# Substitutions in an antibody Fv against a bacterial Ryr domain protein

The target was a bacterial ryanodine receptor Ryr domain-containing protein.

Target sequence: MDKEILEKLAERVHIRWMEKRLGEGWTFGPQRSDDEKEHPCLVPYEELTEIEKEYDRATARETLEVLDELGYDLVKRIDDKNR

Starting Fv, with heavy (HC) and light (LC) chains each numbered sequentially: VH: QVQLVQSGAEVKKPGSSVKVSCKASGYTFTEYLLHWVRQAPGQGLEWIGYINPSEGIIEYNQKFKDKATITADESTNTAYMELSSLRSEDTAVYYCARFDWGLDYWGQGTLVTVSS VL: DIQMTQSPSTLSASVGDRVTITCSASSSVMYLHWYQQKPGKAPKLLIYTADNLASGVPARFSGSGSGTEFTLTISSLQPDDFATYYCHQVDSNGSTFGQGTKVEVK

Predicted complex (target, then binder):
Amino acid sequence: MDKEILEKLAERVHIRWMEKRLGEGWTFGPQRSDDEKEHPCLVPYEELTEIEKEYDRATARETLEVLDELGYDLVKRIDDKNR
Amino acid sequence: QVQLVQSGAEVKKPGSSVKVSCKASGYTFTEYLLHWVRQAPGQGLEWIGYINPSEGIIEYNQKFKDKATITADESTNTAYMELSSLRSEDTAVYYCARFDWGLDYWGQGTLVTVSS
Amino acid sequence: DIQMTQSPSTLSASVGDRVTITCSASSSVMYLHWYQQKPGKAPKLLIYTADNLASGVPARFSGSGSGTEFTLTISSLQPDDFATYYCHQVDSNGSTFGQGTKVEVK
């Protein structure tokens, strides 16, 4: 699997999660606090630690595995600009 | 079939160093974090640190930052952990483990015995 | 740094018993996993992210909890379940295991 694809999907997983948390009134805090609604992962994807990113990568891998089990292949489109 | 195969047991004297290897197969080595965990005889599990093999990014448990050095070699799909200035308290089984939703696959462990 | 305390440290039980093990954290945990370990063997992942059963793990195992309190339950203990169990938290600052709970024959 292309490393670039996995990282892009993982970032989108993080963005969606972050949007949901922010919409629920959560803000950044250096430690998770449910009482204060603070979470250390409420930062851009590139600012996450590797272990934090790995949970997003795991989500992306699981999604791709389901597509494979259903018999779908990923095929990169040919873009005229890249010919 | 994911496998993590570690180097064999070591007997070392205090003050020396040891390098433990962990060879991965059955998966794309660079796509997963690889962790090191130790277990002293009769004791629980203790997290040492991890490496992201593709970027060489490493995190250590603060307790081990001056004890352990974690590296990886992408060309051989092998992670390494070097322990320096060995003491008798460093006697333990050392495990490598792949991270994917927790530590889903573990090496067989490497016993490091430090005795005079 | 988050401290993880398991309770009880040792539990005596019989085949067929319902077994409950708790893991308490000093502050809110982001991710919590459970492992089983038998003597002389590497740990085995049982439960990931509090309540998801790992591949190949029998349905009698379940996990629950959030925040600072987590529970591993074995609905009907089997002979294969006598082992030591560990909780494992992962957060931005690192990773911590509980001290372990030994489940032994009554």

All structures and binding changes described here were predicted computationally, not observed in experiments.

## Trial 1: HC S54W and LC V90I

If HC S54W and LC V90I were made together, binding was predicted to be comparable to that of the starting design, which remained the template. HC Trp54 rested against target Lys3, which serine had only grazed. LC Ile90 still met target Ile51 but exchanged valine's packing on target Tyr55 for a backbone hydrogen bond.

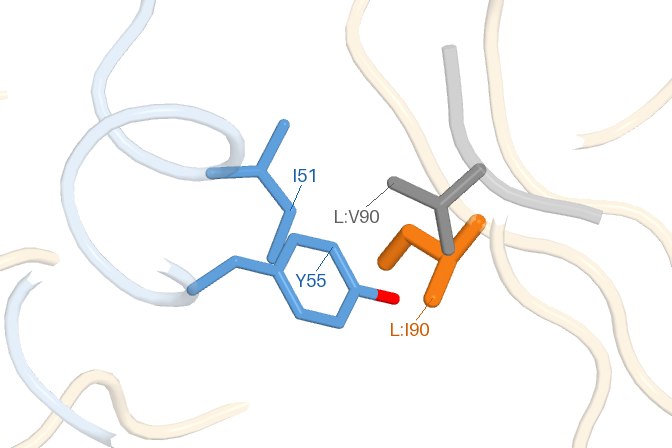
LC V90I, with the old side chain in gray, the new one in orange, and target Ile51 and Tyr55 in blue. Only one of the repeated predictions is pictured each time, with dashes for its possible hydrogen bonds; only those that persist from model to model count as bonds in the text.

## Trial 2: HC Y32A and HC Y50A

With HC Y32A and HC Y50A, predicted affinity decreased. HC Tyr32 had lain against target Arg61, while HC Tyr50 had covered target Glu50 and Ile51 and hydrogen-bonded to the latter's backbone. The variant could not be placed reliably, and the loss of either ring may have been responsible.

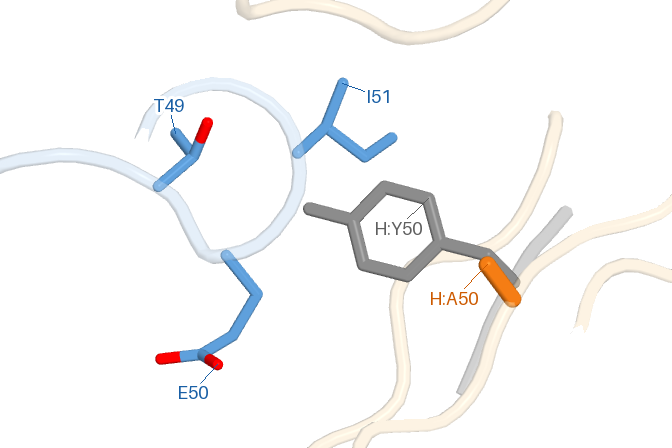
HC Y50A beside target Thr49, Glu50 and Ile51.

## Trial 3: HC Y32E

As for HC Y32E, modelled binding suffered greatly. Glutamate might have paired with target Arg61, but no trustworthy complex emerged. The flat ring that tyrosine had offered the arginine was probably worth more here than an opposite charge.

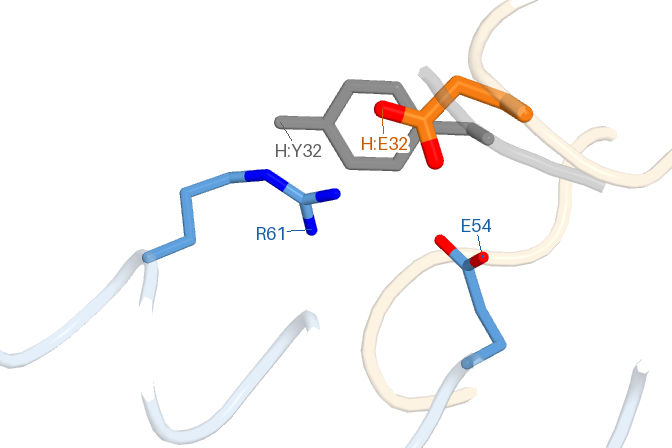
HC Y32E near target Glu54 and Arg61.

## Trial 4: LC Y31I

If LC Y31I was made, binding was expected to be far poorer. LC Tyr31 had leaned on target Tyr55, and a shorter, branched side chain may have been unable to replace that aromatic contact. The variant's binding geometry remained uncertain.

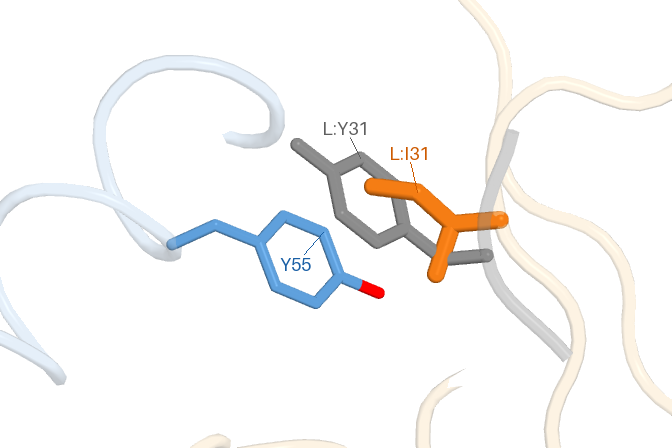
LC Y31I alongside target Tyr55.

## Trial 5: HC D100Y and HC W101H

With HC D100Y and HC W101H, computed affinity increased, and the variant became the template. In the third HC binding loop, Asp100 had formed a salt bridge with target Arg61; tyrosine instead packed against target Ala58 and Arg61 and hydrogen-bonded to Glu65. HC Trp101 had spanned target Tyr55, Ala58 and Thr59, whereas histidine kept Ala58 and hydrogen-bonded to Glu62.

Rings that both pack and hydrogen-bond plausibly suited this helix, where alanine sits among charged residues. Neither substitution could be credited alone.

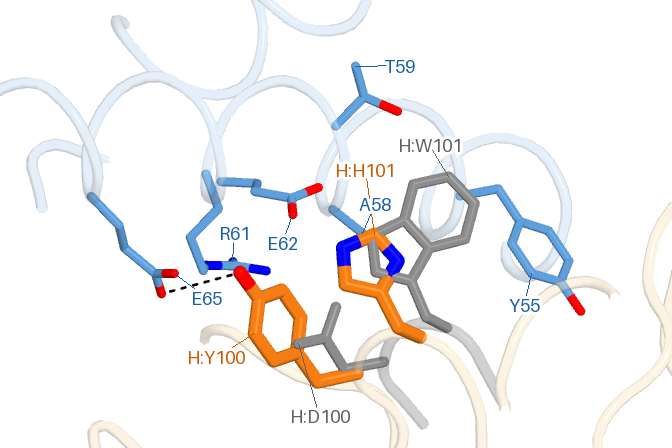
HC D100Y and W101H with target Tyr55, Ala58, Thr59, Arg61, Glu62 and Glu65.

## Trial 6: HC N52Y

In the case of HC N52Y, predicted binding suffered badly. In the second HC loop, asparagine had both touched and hydrogen-bonded to target Glu50. Tyrosine contacted target Glu50 and Arg57 without that bond, and LC Ser92 lost a hydrogen bond to target Glu52. Added bulk apparently could not replace a well-placed polar group.

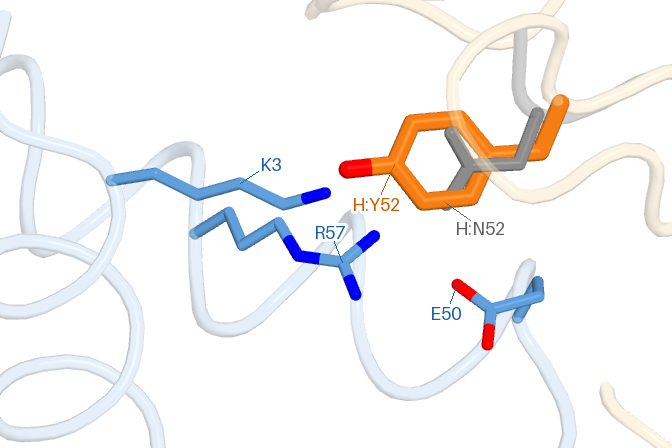
HC N52Y near target Lys3, Glu50 and Arg57.

## Trial 7: HC L33K

If HC L33K was introduced, binding was predicted to be much poorer. Leucine had nestled against target Glu50, Ile51 and Glu54. No dependable structure was obtained for lysine, but burying its charge may have cost more than the nearby glutamates could repay.

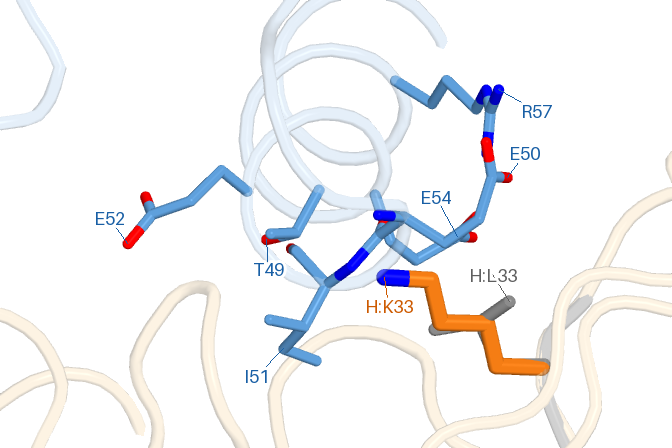
HC L33K laid onto the template's pose, near target Glu50, Ile51 and Glu54.

## Trial 8: HC S54W

With HC S54W alone, modelled affinity fell. In this template, HC Ser54 hydrogen-bonded to target Lys3. Tryptophan packed on the lysine instead, which gained a hydrogen bond to HC Thr30 but lost its salt bridge to HC Glu55. That bridge had survived in trial 1, which may explain the different outcome.

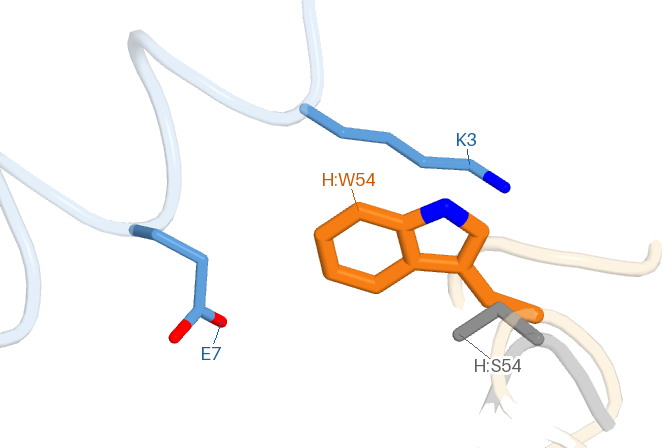
HC S54W beside target Lys3 and Glu7.

## Trial 9: LC V90L

As for LC V90L, predicted binding improved, and leucine was carried into the template. Like valine, it touched target Ile51 and made a backbone hydrogen bond to target Tyr55, so its own contacts did not explain the gain. Elsewhere, HC Tyr100 engaged target Glu62 and Glu65 more fully, while HC Ser54 let go of target Lys3. Leucine's shape may have subtly reseated the Fv; its isomer isoleucine had brought no gain when paired with HC S54W.

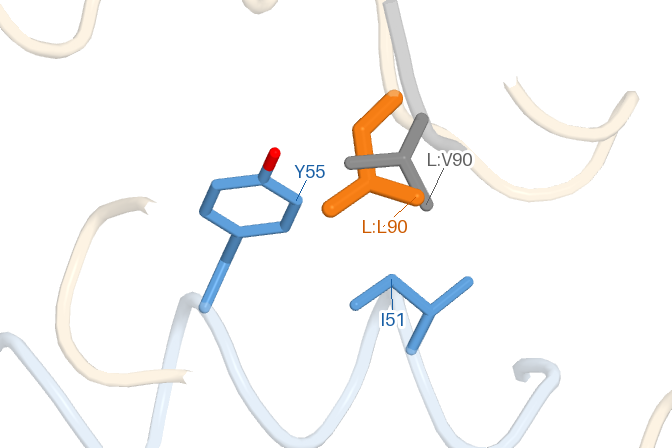
LC V90L with target Ile51 and Tyr55.

## Trial 10: HC Y50R

If HC Y50R was made, binding was expected to be far weaker. Arginine still reached target Ile51 but lost tyrosine's hydrogen bond to that residue's backbone and its packing on target Glu50. As with HC L33K, acidic neighbours seemed insufficient to make a positive charge useful.

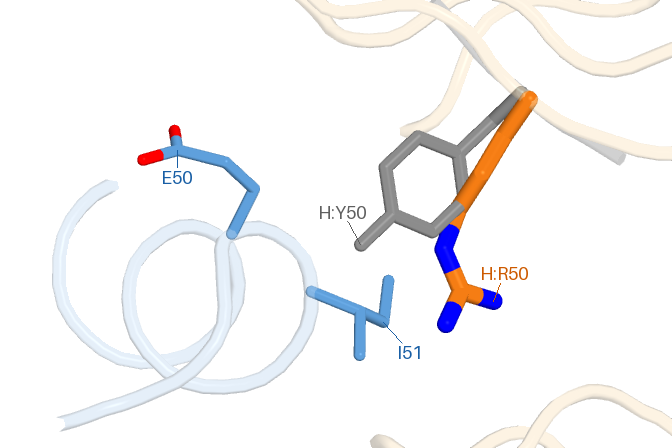
HC Y50R next to target Glu50 and Ile51.

## Trial 11: LC M30D

With LC M30D, computed affinity rose, and the substitution joined the template. In the first LC loop, methionine had rested on target Trp17 and His39. Aspartate formed salt bridges with target Arg21 and Arg32 and both touched and hydrogen-bonded to His39. Neighbouring LC Val29 added a backbone hydrogen bond to target Arg32. A compact carboxylate probably complemented this basic patch better than a nonpolar chain.

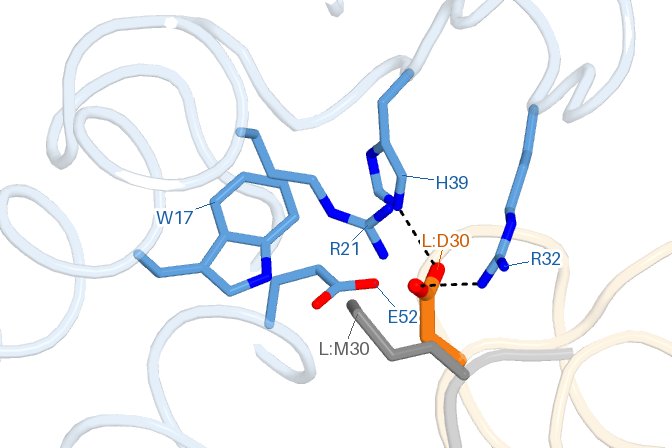
LC M30D among target Trp17, Arg21, Arg32 and His39.

## Trial 12: HC L34M and HC S54D

In the case of HC L34M with HC S54D, modelled binding was essentially unaffected, and neither was kept. HC position 34 made no lasting target contact in either form. HC Asp54 gained a salt bridge to target Lys3, perhaps too weak in competition with water to matter.

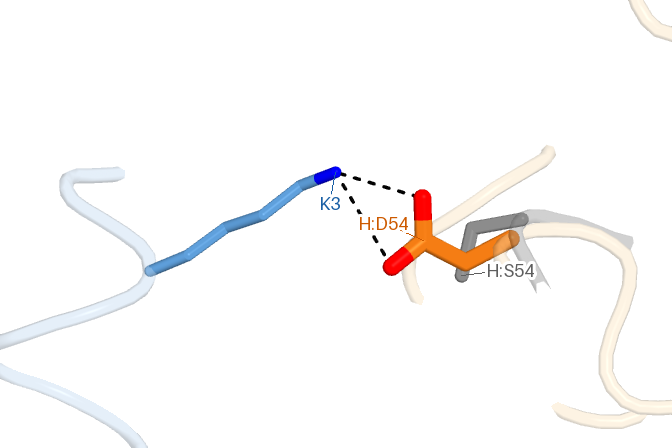
HC S54D beside target Lys3.

## Trial 13: HC E31D and HC I58T

If HC E31D and HC I58T were combined, binding was predicted to be comparable, so the template stood. HC Asp31 preserved glutamate's salt bridge and backbone hydrogen bond to target Arg61 and added a bridge to target Lys3, again without evident benefit. Neither residue at HC position 58 consistently touched the target.

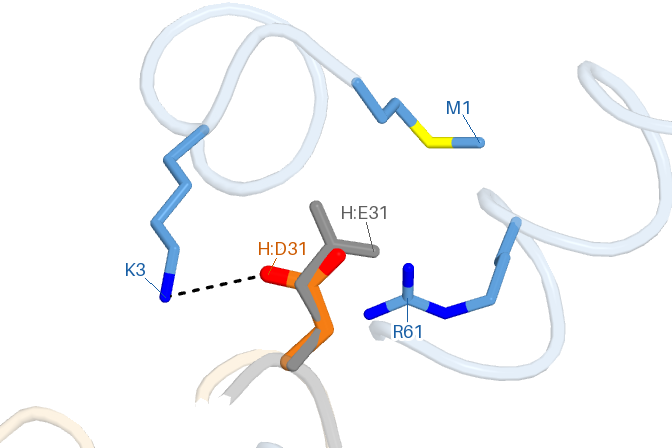
HC E31D with target Met1, Lys3 and Arg61.

## Trial 14: HC Y100N and LC S92T

With HC Y100N and LC S92T, expected affinity stayed about level, and the template was retained. HC Asn100 only brushed target Ala58 and Arg61, giving up tyrosine's hold on Glu62 and Glu65. LC Thr92 lost one of serine's hydrogen bonds to target Glu52 but gained one to Thr49, along with packing on Pro40. Gains on the LC may have offset losses on the HC.

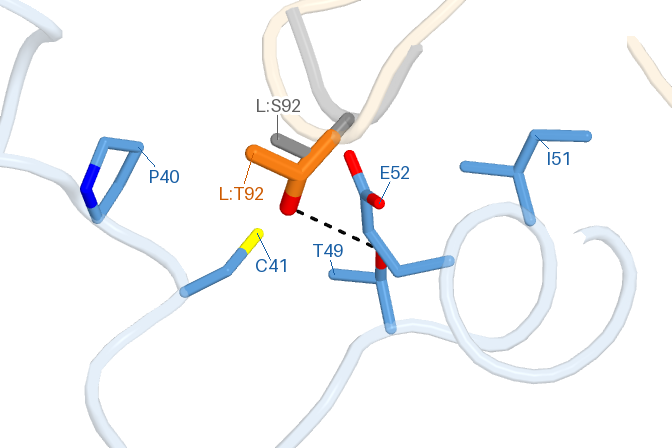
LC S92T near target Pro40, Thr49 and Glu52.

## Trial 15: HC Y100V

As for HC Y100V, predicted binding suffered. Valine scarcely reached target Glu54 and Ala58, and tyrosine's hydrogen bonds disappeared. HC Glu31 also lost its salt bridge to target Arg61, and HC His101 its bond to the backbone of target Ala58. Short reach was a likely cause. Asparagine was also short, but that variant had retained the HC His101 bond and carried LC S92T.

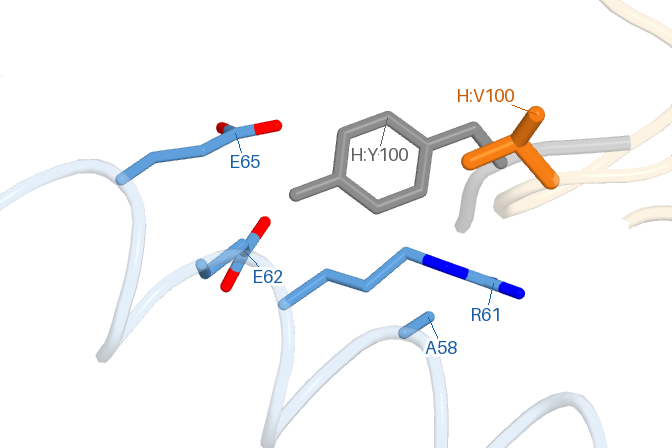
HC Y100V with target Ala58, Arg61, Glu62 and Glu65.

## Trial 16: HC H101V and LC N93M

If HC H101V and LC N93M were made, binding was computed to be poorer. HC Val101 touched target Tyr55 but lacked histidine's hydrogen bonds to Ala58 and Glu62. LC Met93 reached target Arg32, where asparagine had made no stable contact, while LC Asp30 came near the like-charged target Glu52. Lost bonds and repulsion may both have contributed, though the substitutions were not tested separately.

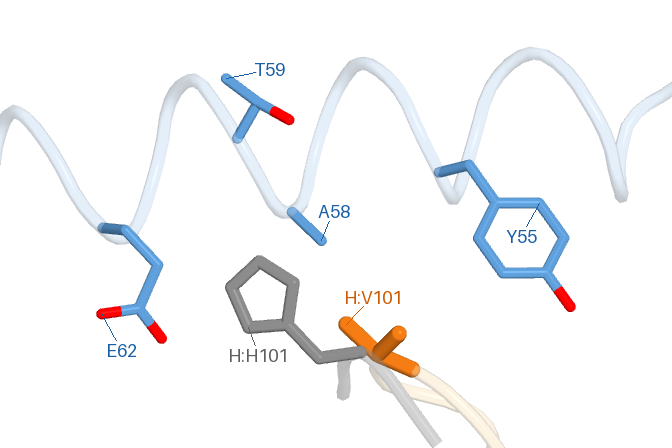
HC H101V near target Tyr55, Ala58, Thr59 and Glu62.

## Final design

The best design was the template from trial 11, carrying HC D100Y, HC W101H, LC V90L and LC M30D. It was predicted to bind far better than the starting Fv, with a confidently modelled interface.

Final sequences: VH: QVQLVQSGAEVKKPGSSVKVSCKASGYTFTEYLLHWVRQAPGQGLEWIGYINPSEGIIEYNQKFKDKATITADESTNTAYMELSSLRSEDTAVYYCARFYHGLDYWGQGTLVTVSS VL: DIQMTQSPSTLSASVGDRVTITCSASSSVDYLHWYQQKPGKAPKLLIYTADNLASGVPARFSGSGSGTEFTLTISSLQPDDFATYYCHQLDSNGSTFGQGTKVEVK

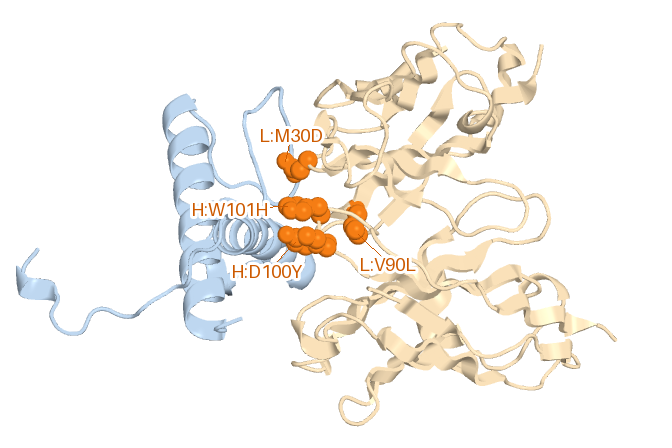
The final complex, with the target in pale blue, the binder in pale orange and the substituted side chains as orange spheres.

## What the predictions favored

Around target Glu50, Ile51, Glu54 and Tyr55, the predictions favored uncharged side chains: leucine at HC 33 and LC 90, tyrosine at HC 50 and LC 31, and a small hydrogen-bonding asparagine at HC 52. HC Phe99 and LC His33 also met this surface but were never varied. From target Ala58 to Glu65, they favored the polar rings of HC Tyr32, Tyr100 and His101. Facing target Arg21 and Arg32, they favored aspartate at LC 30.

Extra salt bridges to target Lys3 brought no evident predicted gain. The changes to avoid were charges in place of packing residues at HC 32, 33 and 50, bulky aromatics at HC 52 and 54, and small aliphatic side chains in place of interface rings.